# Polar Edges Around an Aromatic Center: A Nanobody on a DUF4258 Domain

## The surface to be covered

The binder covers a mixed surface: strands offer a greasy, partly aromatic patch, while the helices and loops around it carry many charged side chains. The target is a DUF4258 domain-containing protein from Hyphomicrobiales, and the sequence shown may be one domain of it. All structures and outcomes here were computed, with binding judged from modelled complexes, and none was measured.

Target sequence: MSNILRRVQTLVRSGDYIVSRHGFRELAADDIVAEEALGGIEAAFVVEEYLESRKEPSVLVLQYDRGGRPIHVMWGVPRNAGRPAILVTAYRPAPERWSNDFKRRLK

The binder is a nanobody, whose loops CDR1, CDR2 and CDR3 do most of the touching. Residues are numbered sequentially along each chain.

Starting nanobody: EVQLQASGGGLVQAGGSLRLSCAASRSYSIIYEIGWYRQAPGKQRELVASITADGTKDYPDSVKGRFAISRDNAENTVYLQMNSLKPEDTAVYYCNTRTFSDKEFWGQGTQVTVSS

Co-folded model of the target and the binder:
Amino acid sequence: MSNILRRVQTLVRSGDYIVSRHGFRELAADDIVAEEALGGIEAAFVVEEYLESRKEPSVLVLQYDRGGRPIHVMWGVPRNAGRPAILVTAYRPAPERWSNDFKRRLK
Amino acid sequence: EVQLQASGGGLVQAGGSLRLSCAASRSYSIIYEIGWYRQAPGKQRELVASITADGTKDYPDSVKGRFAISRDNAENTVYLQMNSLKPEDTAVYYCNTRTFSDKEFWGQGTQVTVSS
């Protein structure tokens, strides 16, 4: 189990999260309902982790919307404060850039 | 939108060094890959350095060992250190970013001129 994913799940469960301005625009651009991105975190699969950031360690996860379509969501947690969880970006992964299960970057 | 501002170009003698900078208007947390490209008159734009969010760097043979890319996530800035410059390195240099959602953004170019 990823430590950063566990932290994000705890924060989201307790309502201690925000959606960044960039995150809102990305959700809208790909017609992703914010509630589905939030609700899907409990069953999310870790795709990549970016733990070397000095300010905001982050995790890219795979989730599925209500129609069973894949979405990628990136969550960050401020290193010093440990809160809130920040939805940094979200998008529907392109089949030409990702493995068939959307868990591995092809390049 | 990601706005990119490239700087550090100029005139230098062969064998000299320059450091280019590319500052992004957004945190590099949304950016997966950053690259430097160059274009000389009458030539196609070519990659000269790239770095991914996981730290993987790539250089063409023409600059390998002479150019080094680095990133400063605290400053939202990427650097290109160019050493042992040659007249054939003369070009307009551009920085480029690709977000995690595969959106691409280009900066304005900065001129590098290497005199013999």

In the starting model, binder Phe100 in CDR3 rested on target Tyr50, Met74 and Tyr91. Beside it, Ser101 hydrogen-bonded to target Glu26 and touched Tyr91, Asp102 formed a salt bridge with target Arg97, and Lys103 formed one with Glu26. In CDR1, Ile30 lay against target His22 and Tyr32 against target Arg105. In CDR2, Ala53 met Tyr50. This design was the first reference. Each variant below was built on the reference of its moment, which changed only when a variant surpassed it.

## The CDR1 tip and the CDR3 arginine

The first variant, R26I + S29F + I30S, changed three neighbors in CDR1. Predicted binding was far weaker, and the reference stood. Arg26 had sat near target Arg25, Ser29 had grazed Glu56, Met74 and Val88, and Ile30 had covered His22. The model gave no reliable placement for the new side chains. Losing the greasy Ile30 may have hurt, but the swaps were not separated.

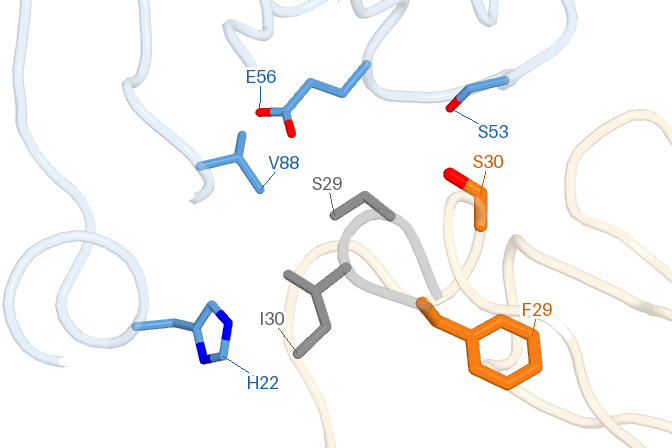
S29F and I30S laid onto the earlier pose near target His22, Ser53, Glu56 and Val88, with old side chains gray, new ones orange and target residues blue. Only one of the repeated predictions is pictured each time, with dashes for its possible hydrogen bonds; the text counts only contacts that most of the models share.

The next variant made one swap in CDR3, R98Q. It brought a large predicted loss, so Arg98 stayed. This is surprising on paper: Arg98 sat close to target Arg97, and two positive charges should repel. The contacts do not explain why the neutral glutamine did worse.

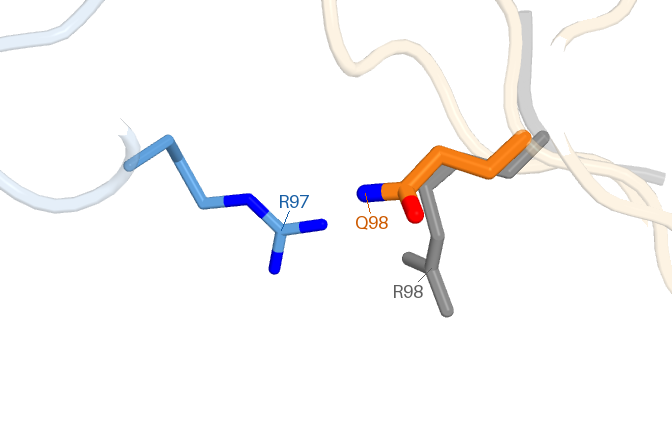
R98Q beside target Arg97.

## The Tyr50 patch from two loops

R26E + F100W + S101I combined a charge reversal in CDR1 with two CDR3 swaps. Predicted binding was much weaker than the reference's, which was kept. Phe100 had filled the patch of Tyr50, Met74 and Tyr91, and Ser101 had bonded to Glu26. Isoleucine cannot make that hydrogen bond through its side chain, and tryptophan may be too bulky for the patch, but neither effect was isolated.

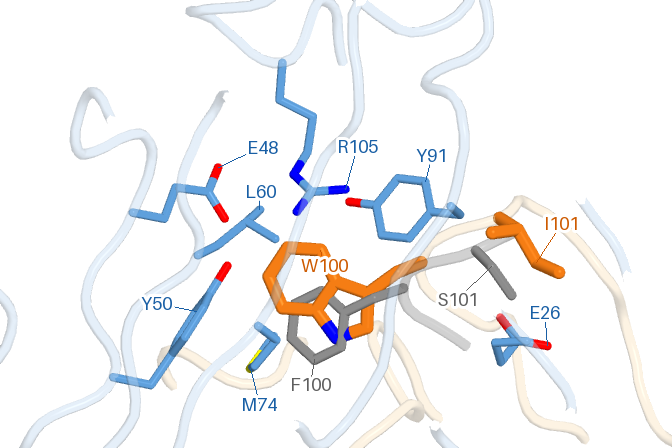
F100W and S101I laid onto the earlier pose, near target Glu26, Glu48, Tyr50, Leu60, Met74, Tyr91 and Arg105.

A53S + T56S + E104D made three modest swaps, two in CDR2 and one in CDR3. The predicted loss was again large, and nothing was carried forward. Only Ala53 had a steady contact, against Tyr50; Thr56 and Glu104 had none. A small polar serine may suit Tyr50 less well than alanine, yet the contacts hardly account for so big a drop.

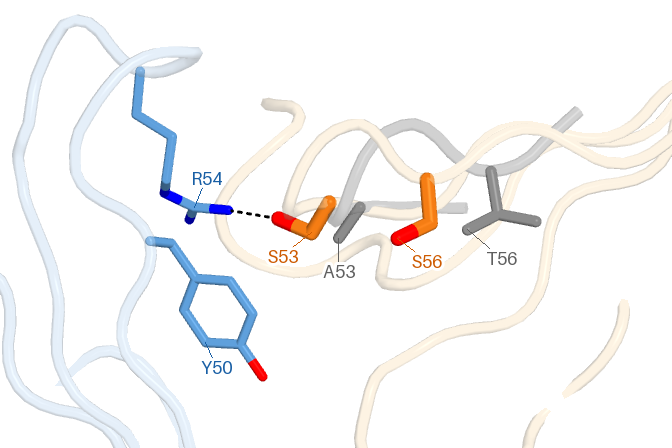
A53S and T56S near target Tyr50 and Arg54.

## The CDR1 and CDR2 edge

S29Q + Y32W + D54N changed two CDR1 residues and one in CDR2. Predicted binding was stronger, and all three swaps entered the reference. Gln29 hydrogen-bonded to Glu56, including its backbone, and rested on Val88, where Ser29 had only grazed the surface. Trp32 kept the contact with Arg105. Asn54 gained a hydrogen bond to target Glu48, plausibly because it lacks the negative charge of Asp54. This variant alone could not show which swap mattered.

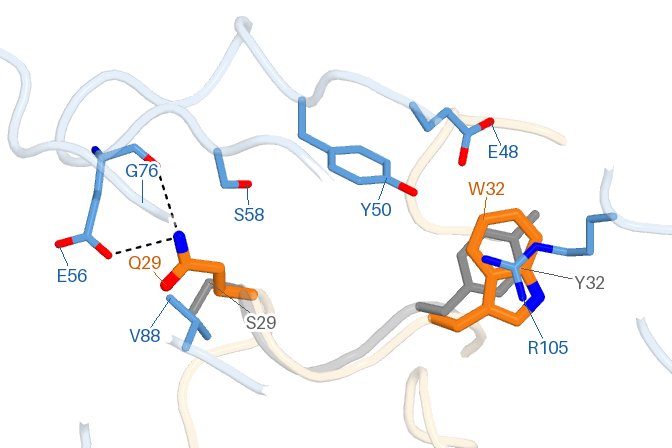
S29Q and Y32W near target Glu48, Tyr50, Glu56, Ser58, Gly76, Val88 and Arg105.

S27T, a single CDR1 swap, left predicted binding essentially unchanged, and the reference kept Ser27. Neither side chain held a lasting contact with the target. Gln29 nearby did settle more closely on Glu56, without a visible benefit. An added methyl group facing no target residue would be expected to matter little.

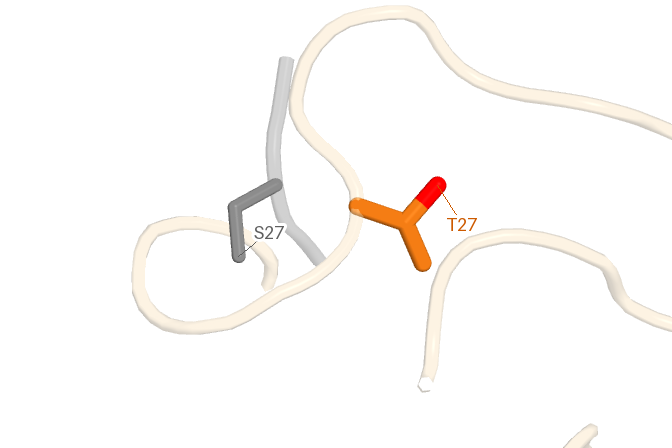
S27T in CDR1, with no target residue close enough to be drawn.

I34T, also in CDR1, replaced a greasy side chain with a smaller, polar one. Predicted binding was stronger, and Thr34 joined the reference. Neither residue touched the target steadily, so the gain cannot be traced to a direct contact. An indirect effect within the nanobody is possible, but nothing in the contacts shows it.

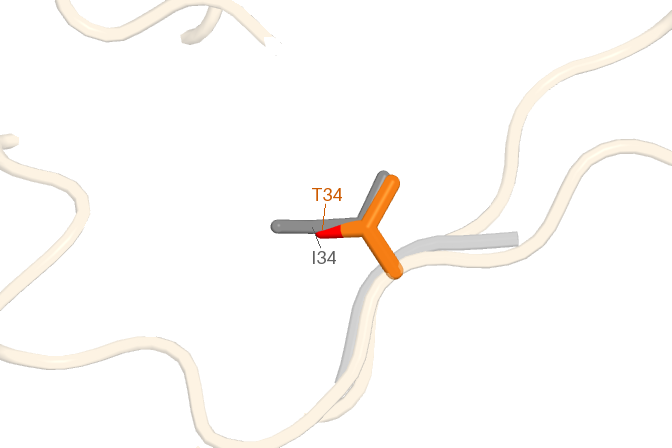
I34T in CDR1, with no target residue close enough to be drawn.

R26Q + Y28L + I31F altered three CDR1 positions together. The result was another predicted gain, and all three were carried forward. Gln26 lightly touched His22, Leu28 and Phe31 had no steady target contact, and binder Glu1, at the start of the framework, now lay against Arg25. Removing a positive charge near Arg25 may have helped, but the earlier failed combinations with Ile26 and Glu26 removed it too, so the credit remains shared.

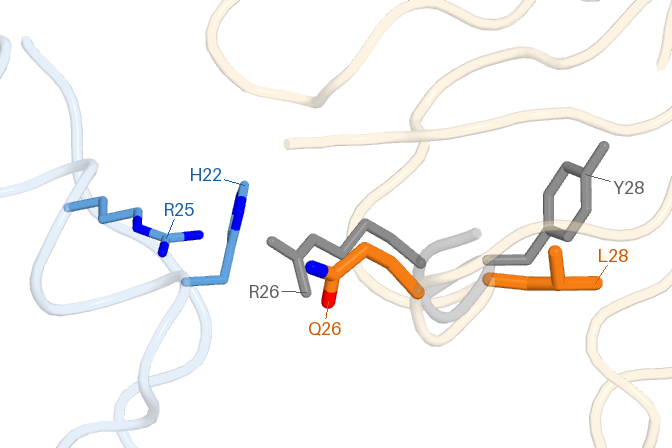
R26Q and Y28L near target His22 and Arg25.

## The aromatic center and the Arg105 edge

I30V + R98N + F100D spanned CDR1 and CDR3. Predicted binding collapsed relative to the reference, which was retained. In that reference Phe100 covered Leu60 as well as Tyr50, Met74 and Tyr91. A charged aspartate is a poor match for such a greasy patch, a likely contributor, although Ile30 and Arg98 changed at the same time.

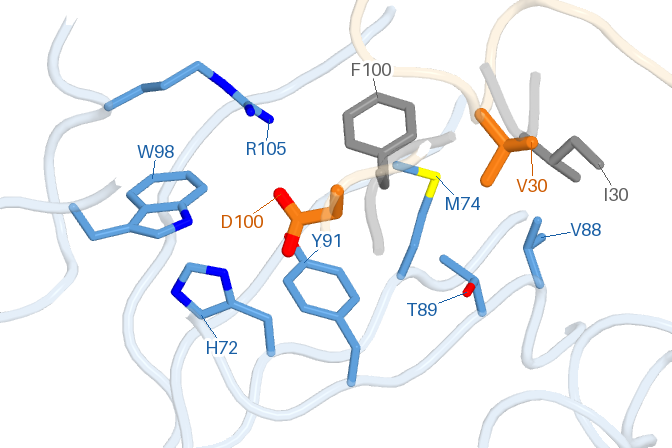
I30V and F100D laid onto the earlier pose, near target His72, Met74, Val88, Thr89, Tyr91, Trp98 and Arg105.

W32Y restored the original CDR1 tyrosine on its own. Predicted binding was weaker, so Trp32 stayed. Both aromatics rested on Arg105, but the variant lost the contacts of Glu1 with His22 and Arg25, including a salt bridge to Arg25. Tryptophan's larger aromatic surface may suit Arg105 better, and the test gives Trp32 its own share of the earlier gain.

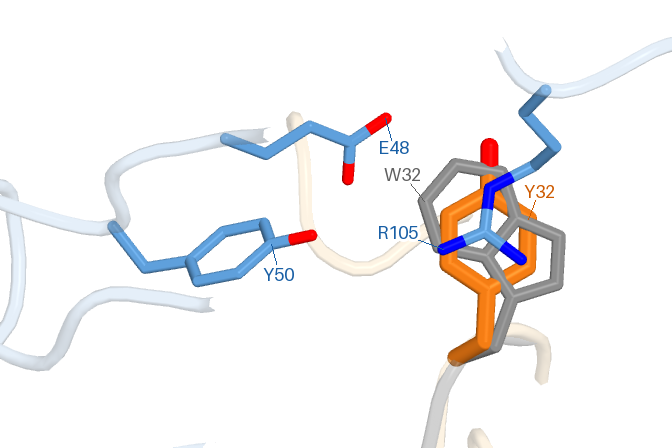
W32Y near target Glu48, Tyr50 and Arg105.

F100Y added only a hydroxyl group to the central CDR3 ring. That was enough for a predicted loss, and Phe100 was kept. Tyr100 still met Tyr50, Met74 and Tyr91 but no longer Leu60, and Asn54 lost its contacts with Glu48. The extra polarity probably fits this greasy patch less well.

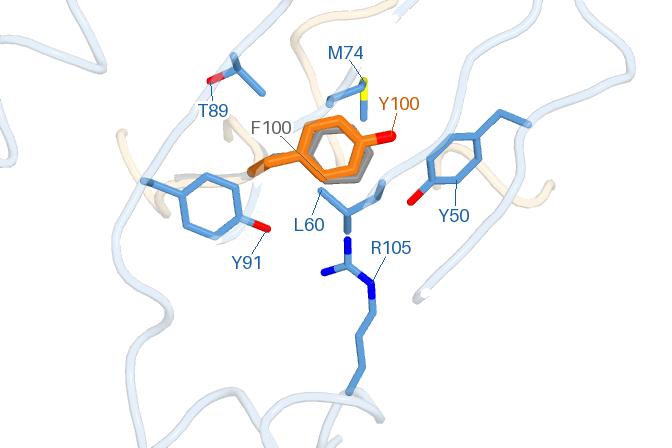
F100Y near target Tyr50, Leu60, Met74, Thr89, Tyr91 and Arg105.

R98P + F100V + D102S changed three CDR3 residues. The predicted loss was large and the reference did not move. Valine is smaller than phenylalanine and has no ring, while serine lacks the charge with which Asp102 bridged Arg97. Either could have contributed, as could the loss of Arg98.

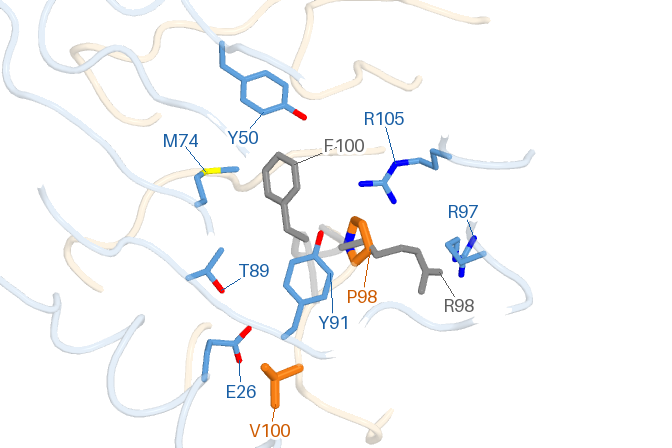
R98P and F100V laid onto the earlier pose, near target Glu26, Tyr50, Met74, Thr89, Tyr91, Arg97 and Arg105.

## The polar rim

Q29S returned one CDR1 residue to its starting identity. Predicted binding was weaker, and Gln29 remained. Ser29 merely skimmed Met74 and Val88, without the hydrogen bond to Glu56, and Asn54 shifted from Glu48 to Tyr50. The shorter serine probably reaches Glu56 less readily.

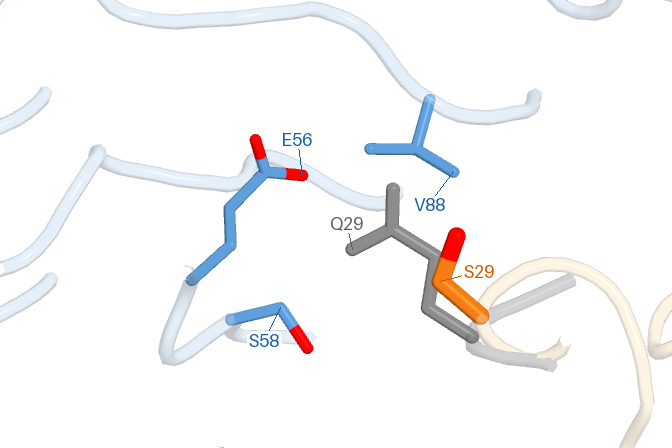
Q29S near target Glu56, Ser58 and Val88.

S101A removed a single hydroxyl group in CDR3. It too gave a predicted loss, leaving Ser101 in place. Ala101 still touched Tyr91, but the hydrogen bond to Glu26 was gone, which is the likeliest reason for the drop.

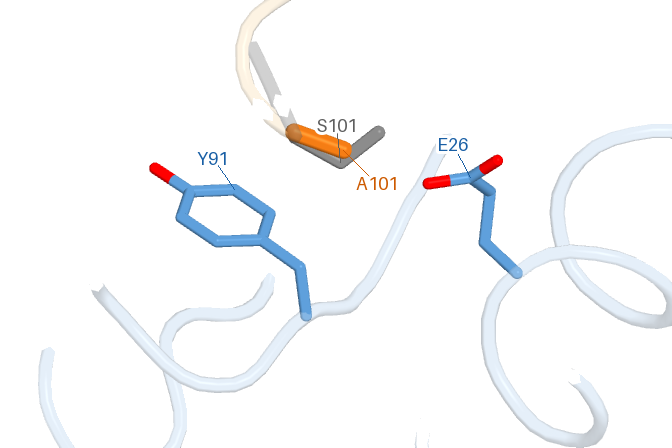
S101A near target Glu26 and Tyr91.

I30V + N54F + S101G touched all three loops. Predicted binding was much weaker, and no swap was adopted. Phe54 cannot offer Glu48 the side-chain hydrogen bond that Asn54 made, and Gly101 has no hydroxyl for Glu26. These losses may have added up, though their shares are unknown.

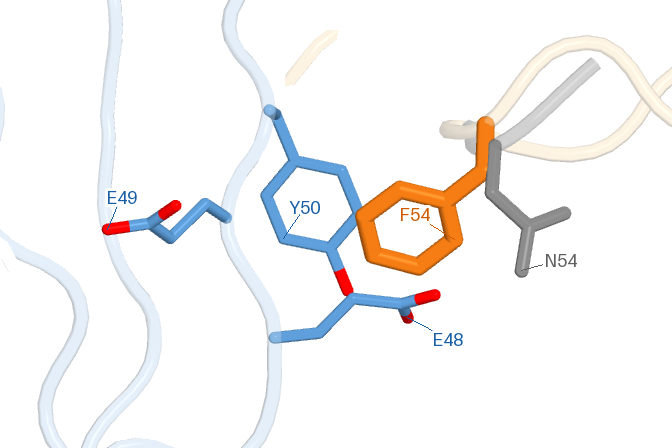
N54F laid onto the earlier pose, near target Glu48, Glu49 and Tyr50.

N54D put the starting CDR2 aspartate back by itself. The variant was predicted to bind more weakly, so the reference kept Asn54. Asp54 only brushed Tyr50 and lost its hold on Glu48, as expected if two negative charges repel.

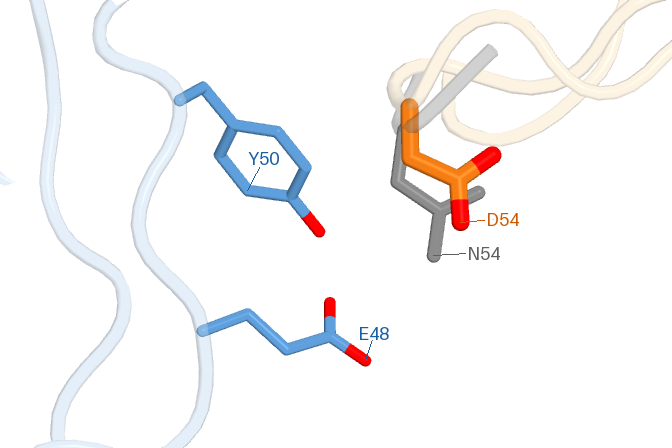
N54D near target Glu48 and Tyr50.

## The center and its charged neighbors

Q29S + F100S + D102Q joined one CDR1 swap to two in CDR3. It suffered a large predicted loss, and the reference stood. Small, polar Ser100 is a poor replacement for a ring on a greasy patch, and Gln102 lacks the charge for a salt bridge with Arg97. Q29S had been harmful alone, but the combination does not apportion the rest.

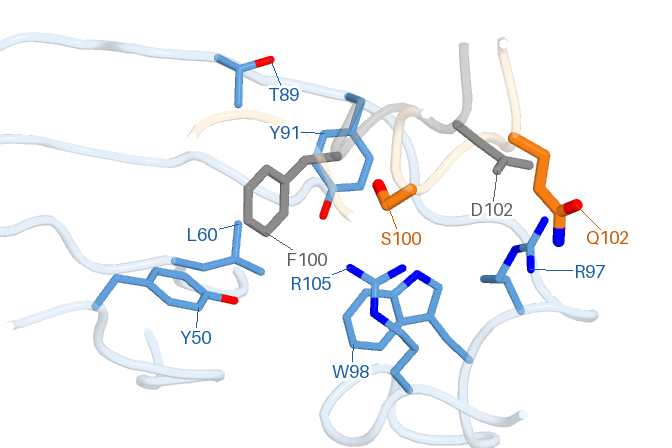
F100S and D102Q laid onto the earlier pose, near target Tyr50, Leu60, Thr89, Tyr91, Arg97, Trp98 and Arg105.

N54P + S101R + D102E changed one CDR2 residue and two in CDR3. Predicted binding was weaker, and none of the swaps was kept. Arg101 formed salt bridges with Glu26 and target Asp30, and Glu102 bridged Arg105 instead of Arg97. Against that, Asn54's bond to Glu48, Lys103's bridge to Glu26 and Glu1's contact with Arg25 disappeared. New charge pairs apparently did not repay the old network.

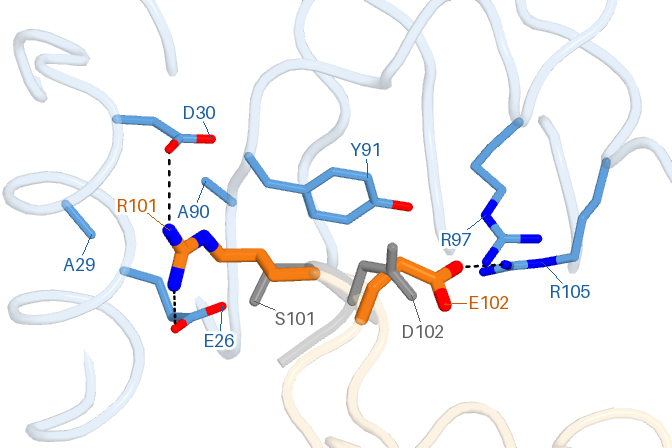
S101R and D102E near target Glu26, Ala29, Asp30, Ala90, Tyr91, Arg97 and Arg105.

The overall best was therefore the reference carrying R26Q, Y28L, S29Q, I31F, Y32W, I34T and D54N, with a large predicted gain over the start.

Final nanobody: EVQLQASGGGLVQAGGSLRLSCAASQSLQIFWETGWYRQAPGKQRELVASITANGTKDYPDSVKGRFAISRDNAENTVYLQMNSLKPEDTAVYYCNTRTFSDKEFWGQGTQVTVSS

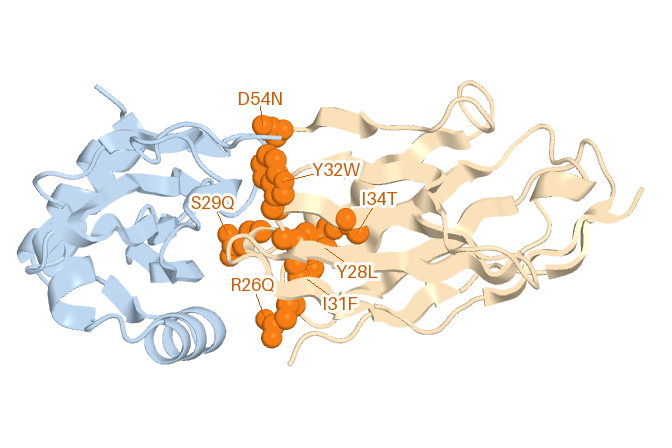
The whole final complex, with the target pale blue, the binder pale orange and side chains that differ from the start shown as orange spheres.

## What this target wants from a binder

The predictions favor a greasy aromatic ring at binder position 100, over target Tyr50, Leu60, Met74 and Tyr91. Phenylalanine did best: tyrosine alone was weaker, and tryptophan, valine, serine and aspartate appeared only in failing combinations.

Around that center, they favor uncharged polar side chains facing the target's acids: Gln29 for Glu56, Asn54 for Glu48 and Ser101 for Glu26. Single swaps supported each one. An aspartate at 54 is best avoided, and extra charge at 101 looked unhelpful, though it was tried only in company. At 32, tryptophan was preferred to tyrosine against Arg105.

Other lessons are less certain. Asp102 pairs sensibly with Arg97, but every change there came with others, as did every change at Ile30 and Ala53. Arg98 is best left alone, for reasons the contacts do not reveal. Thr34 helped without touching the target, a reminder that a useful swap need not lie at the interface.